# Recognition of a helical face on a P4-type primase domain

The target was a bacteriophage/plasmid primase P4 C-terminal domain-containing protein from Acidaminococcaceae, possibly represented here by a single domain.

Target sequence: MRKSKVVTLMNYNLTDFGNAERLHDMFGKTWKYLEEYKTWLHWDGHHWKSKNTLQACWAAAEAFQTLAEEIYKLPAPEDKWELERRLRIMTWLQRSKCNFRSKNALLFLRGMLESGQF

Its site was largely helical, running from L54 and W58, past E62, Q65, E69 and Y72, to L83, L87, M90, Q94 and K97. The starting minibinder, 94 residues long, laid helix 1 along this face, supported by helix 2.

Starting binder: MSEKEKREKLKKEIEEIMAAIMDPIISLGNAFTNLFMLDMVLVYKGNKNPKSGELQKAIKDSRKKIEEIKEEISKMKKKLNKMLDKYEELEEKL

The predicted pose of the binder on its target:
């Protein structure tokens, strides 16, 4: 992942909506939600595969973990303020893997994808 | 066992794996957070810390644990994907 994208993802708010913005950017065009069937679709490189809410939560949890690993790969923090900021973000990303947080972020993500503006 | 009974048994096995796979995903995050903390101690205090050898060993052990958890998740996903493919085949036959 490009360092500029990692910085953008770090700068979203530490909220469920900020997490949806992270997921929207990290998932790109590989995820869709079908309101009529209340199901997710995921592009595997060849086909659109249906995914239930639990599988979408896994994907969200894995995206948050990926971002934490990309933050870790950044050059060492310049000062204690940046170190503490990165720790707060990483702690938030870990807390975001719980069922409640993942479902809330996915609910906002559905809205972003449904609007067709992303 | 009938085709319908085979499908229902497979469905239950799929649901069990789906529920179980979240545990190692959470464990991965916990192990990685610990690694990050250890690395930051080494970066900012380790040069003058007389126990830097113990810290470096803890970091190495933590990285090994992380790779083991990642491998476990990968294996569970591969098994799950195979079971889902079989389930879809059984659905098409019925």
């Amino acid at each position: 992942m490009r360092k500029s994208k990692v910085v953008t993802l770090m700068n979203y708010n530490l909220t469920d909506f900020g997490n949806a913005e992270r997921l929207h950017d990290m998932f790109g065009k590989t995820w869709k939600y079908l309101e009529e069937y209340k199901t997710w679709l995921h592009w595997d490189g060849h086909h659109w595969k249906s995914k239930n809410t639990l599988q979408a939560c896994w994907a969200a949890a894995e995206a948050f973990q990926t971002l934490a690993e990309e933050i870790y790969k950044l050059p060492a923090p310049e000062d204690k303020w940046e170190l503490e900021r990165r720790l707060r973000i990483m702690t938030w990303l870990q807390r975001s893997k719980c069922n409640f947080r993942s479902k809330n972020a996915l609910l906002f993500l559905r809205g972003m994808l449904e609007s067709g503006q992303f | 066992m009938s085709e319908k009974e085979k499908r229902e048994k497979l469905k239950k096995e799929i649901e069990e794996i789906m529920a179980a796979i979240m545990d190692p995903i959470i464990s991965l995050g916990n192990a990685f957070t610990n690694l990050f903390m250890l690395d930051m101690v080494l970066v900012y205090k380790g040069n003058k810390n007389p126990k830097s050898g113990e810290l470096q060993k803890a970091i190495k052990d933590s990285r090994k644990k992380i790779e083991e958890i990642k491998e476990e998740i990968s294996k569970m996903k591969k098994k799950l994907n195979k079971m889902l493919d079989k389930y879809e085949e059984l659905e098409e036959k019925l």

All structures and binding outcomes described here were computed, and none was measured. Each design changed binder residues in the parent, the best design up to that point.

## Helix 1 and the target's aromatic residues

M37W/D39L/K77Y was predicted to impair binding severely. In the parent, M37 had rested on target L87, D39 had hydrogen-bonded to target Y72, and K77 had paired with target E62. Neither polar interaction was open to the replacements in the same form, but the model found no reliable placement, leaving the cause unresolved.

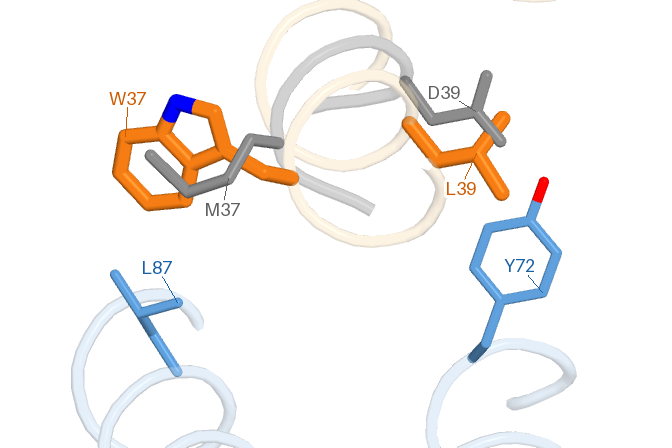
M37W and D39L overlaid on the parent's pose near target Y72 and L87, with old side chains gray, new ones orange and target residues blue. Here and below, any dashes link polar atoms that lie close in one sampled model; a bond that most other predictions lack is treated as absent in the text.

I25K/F32H was far less likely to bind, by the model, and its position was uncertain. I25 had lain against target W58, and F32 against target E69, Y72 and M90. Both replacements were more polar, and lysine may also have been repelled by target K97.

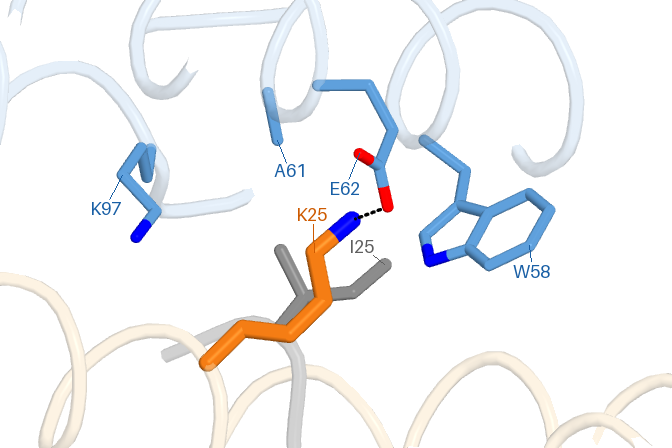
I25K beside target W58, A61, E62 and K97.

L35W/F36L/Y44R was expected to reduce affinity sharply. L35 had touched target Y72, F36 had covered target Y72, L83, L87 and M90, and Y44 had hydrogen-bonded to the backbone of target P77. Reshaping this largely hydrophobic patch left no dependable model of the complex.

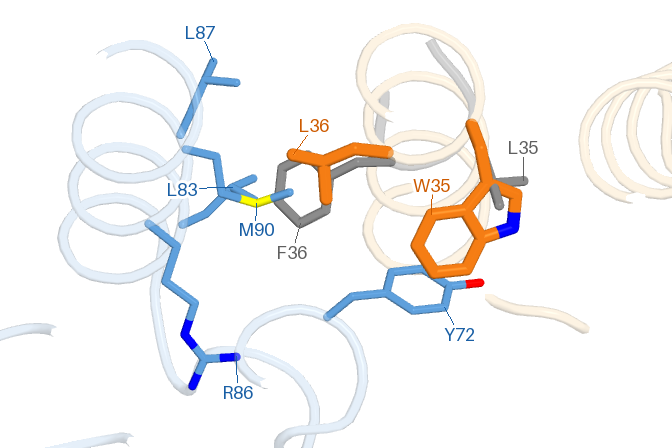
F36L and L35W overlaid on the parent's pose near target Y72, L83, L87 and M90.

## The ends of the site

With A19R/I21T/D39M, the modelled interface deteriorated. R19 reached target L54, which alanine had only grazed, and T21 still met target W58. M39, however, surrendered the aspartate's hydrogen bond to target Y72 and made no lasting contact, a plausible part of the cost.

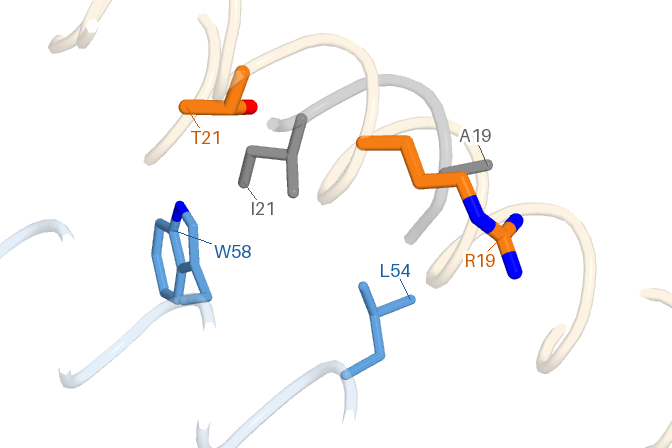
I21T and A19R beside target L54 and W58.

M18A/Y44K/K70F was predicted to weaken binding greatly. Alanine was too short to reproduce M18's coverage of target L54, Q55 and W58. Y44's ring beside target L83 and K70's salt bridge to target E69 disappeared too, and no trustworthy placement emerged.

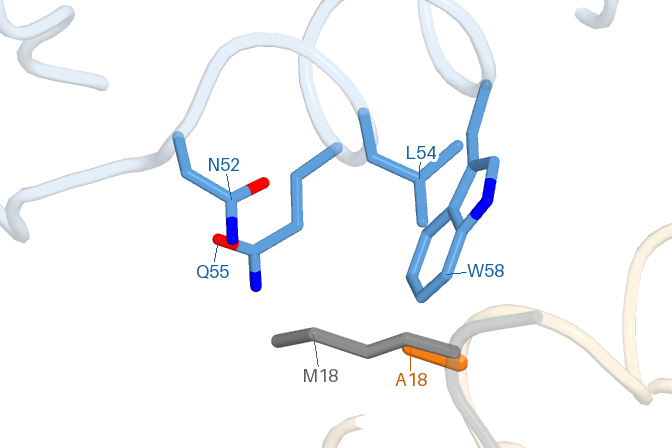
M18A overlaid on the parent's pose near target L54, Q55 and W58.

By the model, M18W/I26S was much less likely to bind. It put a rigid ring where methionine had fitted against target L54, Q55 and W58, and shrank I26, which had leaned on target K97. With the binder's placement uncertain, crowding and lost packing were both possible explanations.

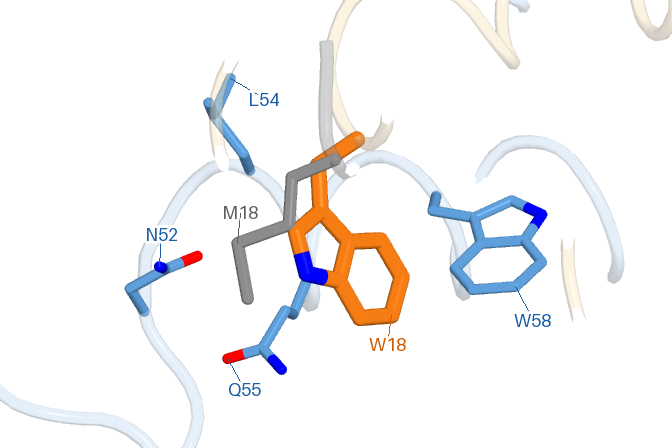
M18W beside target N52, L54, Q55 and W58.

M18F/Y44W was expected to reduce affinity. F18 kept target L54 and Q55 but lost W58, as did binder M22. W44 spread over target P77, D79, K80 and L83 without the tyrosine's hydrogen bond, and the backbone bond between I26 and target Q94 vanished. Broader coverage at one end apparently did not repay these losses.

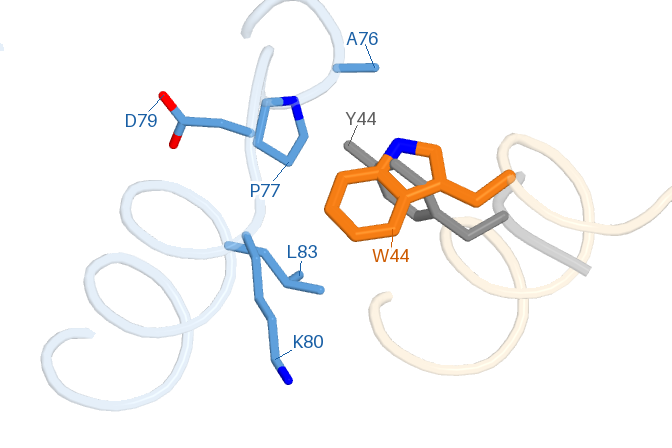
Y44W beside target P77, D79, K80 and L83.

## Around target W58 and K97

I25E/T33M was predicted to strengthen binding and became the parent. Position 25 left target W58 for A61, E62 and K97, forming a salt bridge and a backbone hydrogen bond with that lysine, despite the like charge of E62 nearby. M33 reached target M90 and Q94, where threonine had made no consistent contact. Charge pairing and added packing could both have contributed.

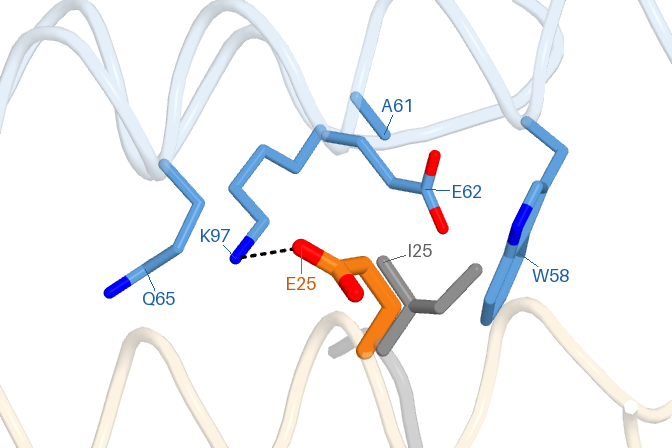
I25E among target W58, A61, E62, Q65 and K97.

Under E25D/L35T, the modelled interface deteriorated markedly. The shorter D25 retained the salt bridge to target K97 but lost the glutamate's packing and backbone hydrogen bond, while T35 still touched target Y72. Binder M22 and I26 also lost contacts. Preserving the charge pair was thus insufficient in this combination.

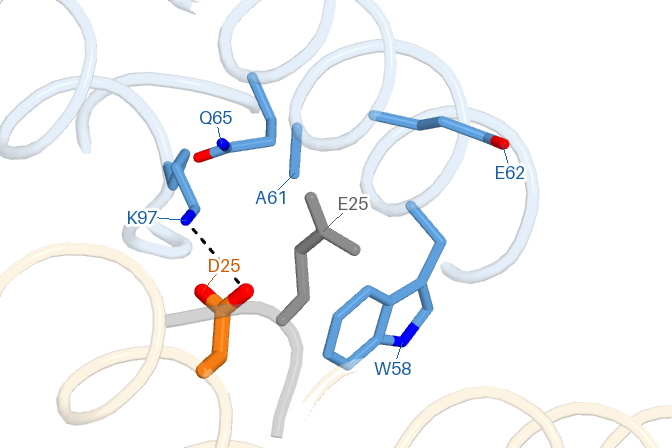
E25D among target W58, A61, E62, Q65 and K97.

M18W/M22Q/I73E was predicted to impair binding heavily, and the complex could not be modelled with confidence. M18 had met target L54 and Q55, M22 had covered target C57, W58 and A61, and I73 had brushed W58. Added bulk and polarity may have suited this nonpolar surface poorly.

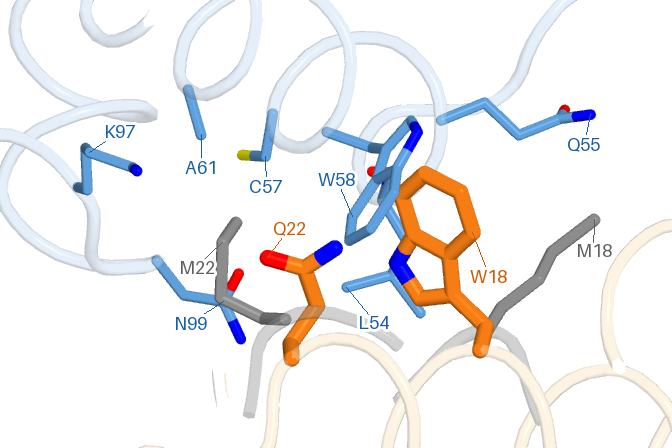
M18W and M22Q overlaid on the parent's pose near target L54, Q55, C57, W58 and A61.

A19R/L84N left predicted binding essentially unchanged, so the parent stayed. R19 gained contact with target L54, and N84, like leucine, merely skimmed target Q55. Binder E88 found a salt bridge to target K49, but these peripheral additions came with lost packing at M22 and E25.

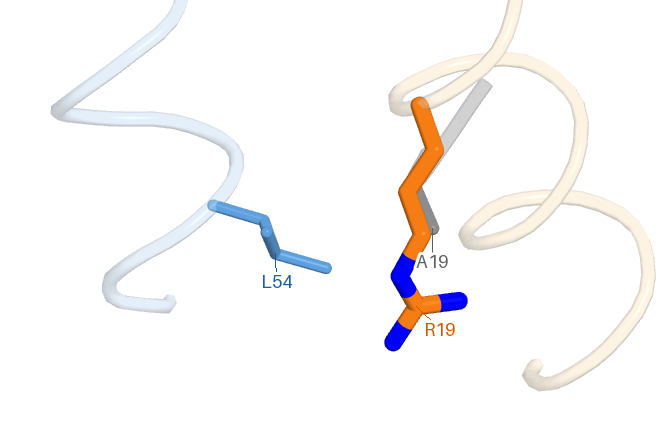
A19R beside target L54.

## The surface around target Y72 and M90

F36L/Y44L/K70M was expected to reduce affinity drastically and gave no credible complex. It shrank the side chain covering target L83, L87 and M90, and removed Y44's hydrogen bond to target P77 and K70's salt bridge to target E69. Nonpolar character alone was apparently no substitute.

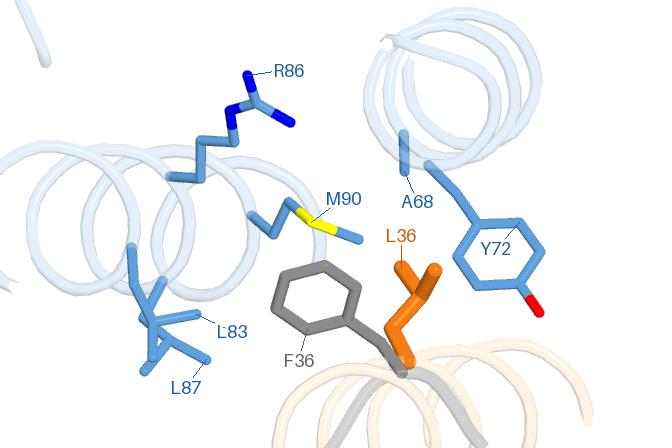
F36L overlaid on the parent's pose near target Y72, L83, L87 and M90.

G29N/F32M/F36M was predicted to improve binding and was carried forward as the parent. N29 hydrogen-bonded to target Q65, which glycine had scarcely reached. M32 kept target E69, Y72 and M90 but lost A68, while M36 added target Y72 and R86 to L83, L87 and M90. Flexible, unbranched methionines may have followed this surface better than rings, although no change was tested alone.

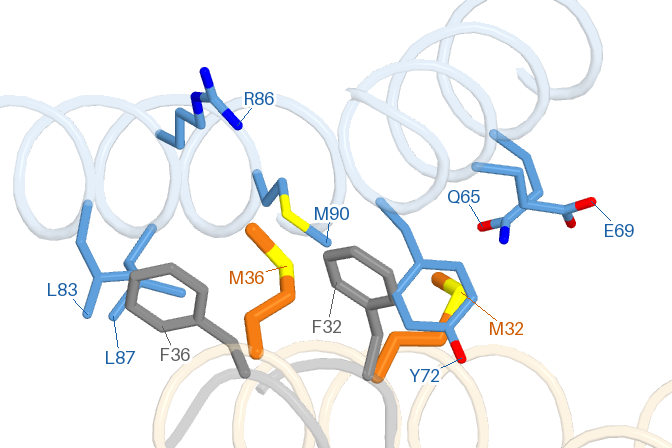
F36M and F32M near target Y72, L83, L87 and M90, with the old binder overlaid on the new pose.

With M32I/M40N/L80R, binding was predicted to weaken considerably. The branched I32 lost target E69, N40 lost target D79, and R80 traded packing on target W58 for a salt bridge to E62. Binder M18, I21 and I66 also shed contacts, suggesting that the new ion pair could not offset widespread loosening.

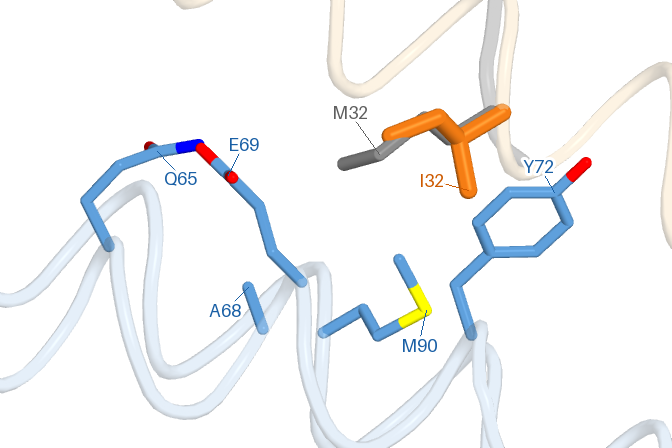
M32I beside target Q65, A68, E69, Y72 and M90.

I26N/M37K was about as likely to bind as the parent, by the model, and was not retained. N26 stayed against target Q94 and added a hydrogen bond. K37 still lay on target L87, presumably through its hydrocarbon stem, so both positions seemed to tolerate these polar residues.

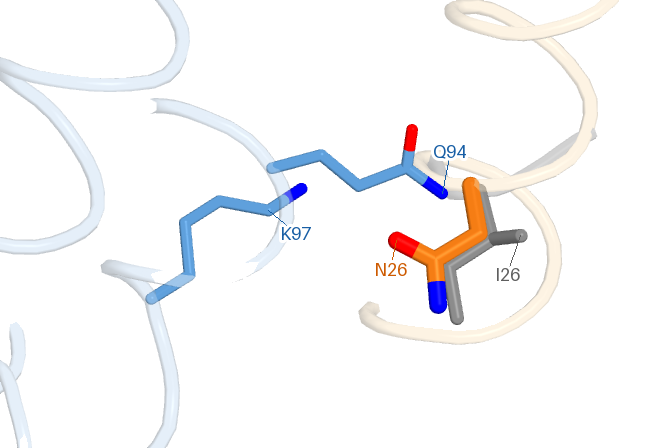
I26N beside target Q94 and K97.

M33V/M36Y was expected to reduce affinity substantially. The shorter V33 kept target M90 but lost L87. Y36 hydrogen-bonded to target R86 yet gave up L87 and M90, and binder M32 slipped off target Y72. Uncovering the hydrophobic patch probably outweighed the polar gains.

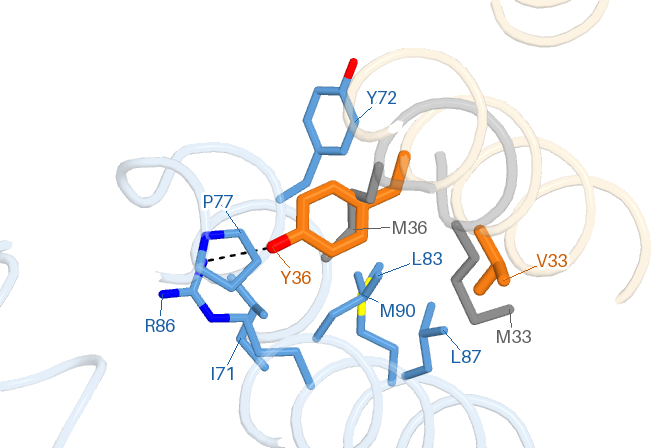
M36Y and M33V near target Y72, L83, R86, L87 and M90.

## Along the length of helix 1

M18F/V43L was less likely to bind, by the model. F18 shifted from target L54 and W58 to W58 and A61, while L43 only just reached target A76, valine having had no regular partner. Losing L54 may have mattered, as may the renewed proximity of binder E25 to target E62.

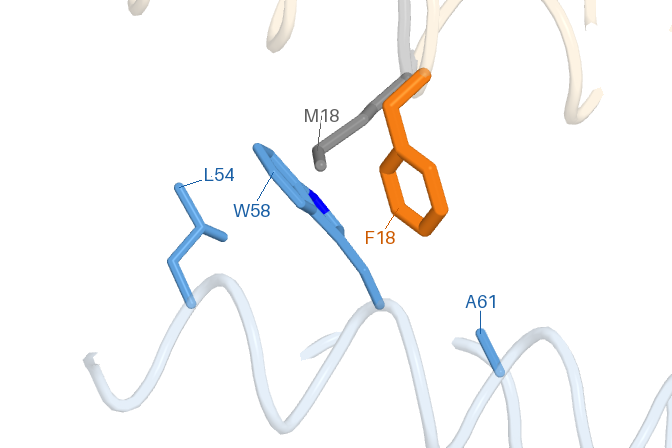
M18F beside target L54, W58 and A61.

The modelled interface deteriorated greatly with M32S/M36S, and the binder adopted a different pose. S32 only grazed target Q65, and S36 kept just Y72 from the methionine's broad footprint. Small polar side chains presumably could not cover target L83, L87 and M90.

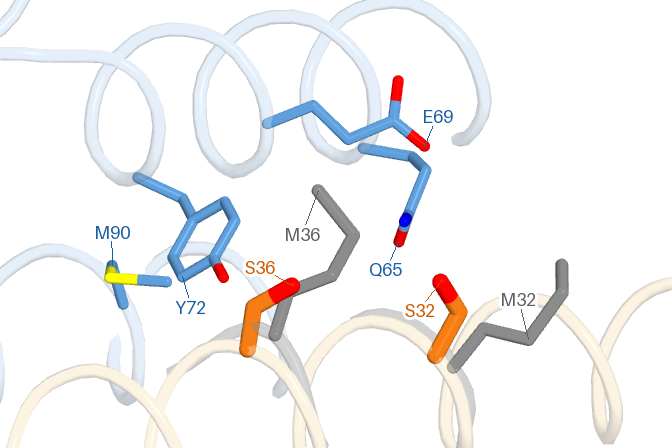
M36S and M32S near target Q65, E69, Y72 and M90, with the old binder overlaid on the new pose.

M18I/E25I/N29S was predicted to weaken binding. I18 preserved contact with target L54 and W58, and S29 hydrogen-bonded to target Q65 and K97. I25 touched target W58, Q65 and K97 but could not form the salt bridge. That loss, with binder M32's departure from target M90, offered a likely explanation.

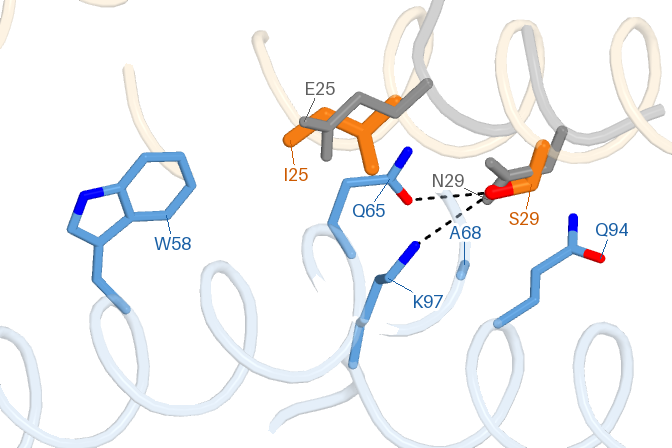
E25I and N29S among target W58, Q65, Q94 and K97.

## The interface as a whole

The best design carried I25E/G29N/F32M/T33M/F36M. It was far more likely to bind than the starting design, by the model, and its interface was predicted with confidence.

Final binder: MSEKEKREKLKKEIEEIMAAIMDPEISLNNAMMNLMMLDMVLVYKGNKNPKSGELQKAIKDSRKKIEEIKEEISKMKKKLNKMLDKYEELEEKL

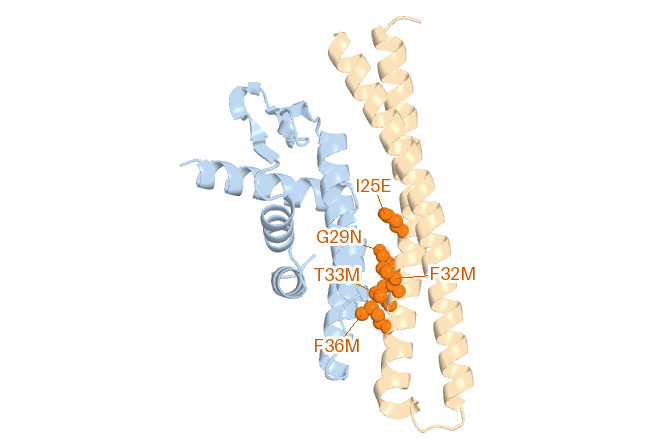
The final complex, with the target pale blue, the binder pale orange and side chains that differ from the start as orange spheres.

The predictions favored long, flexible nonpolar side chains at binder positions 32, 33 and 36, with methionines covering the target's Y72, L83, L87 and M90 patch, flanked by binder L35 and M40. Between the site's hydrophobic patches, they favored glutamate at 25 to pair with target K97 and asparagine at 29 to bond with target Q65. Binder M18, I21 and L80 covered target W58, with M18 also reaching L54, and binder K77 paired with target E62.

The predictions disfavored designs that replaced M18, shortened or neutralized E25, or put serine or branched residues at 32 or 36. Extra hydrogen bonds or salt bridges did not rescue designs that lost hydrophobic coverage, whereas polar changes at 19, 26, 37 and 84 could be tolerated. Because changes always came in groups, these preferences for individual positions remained inferences.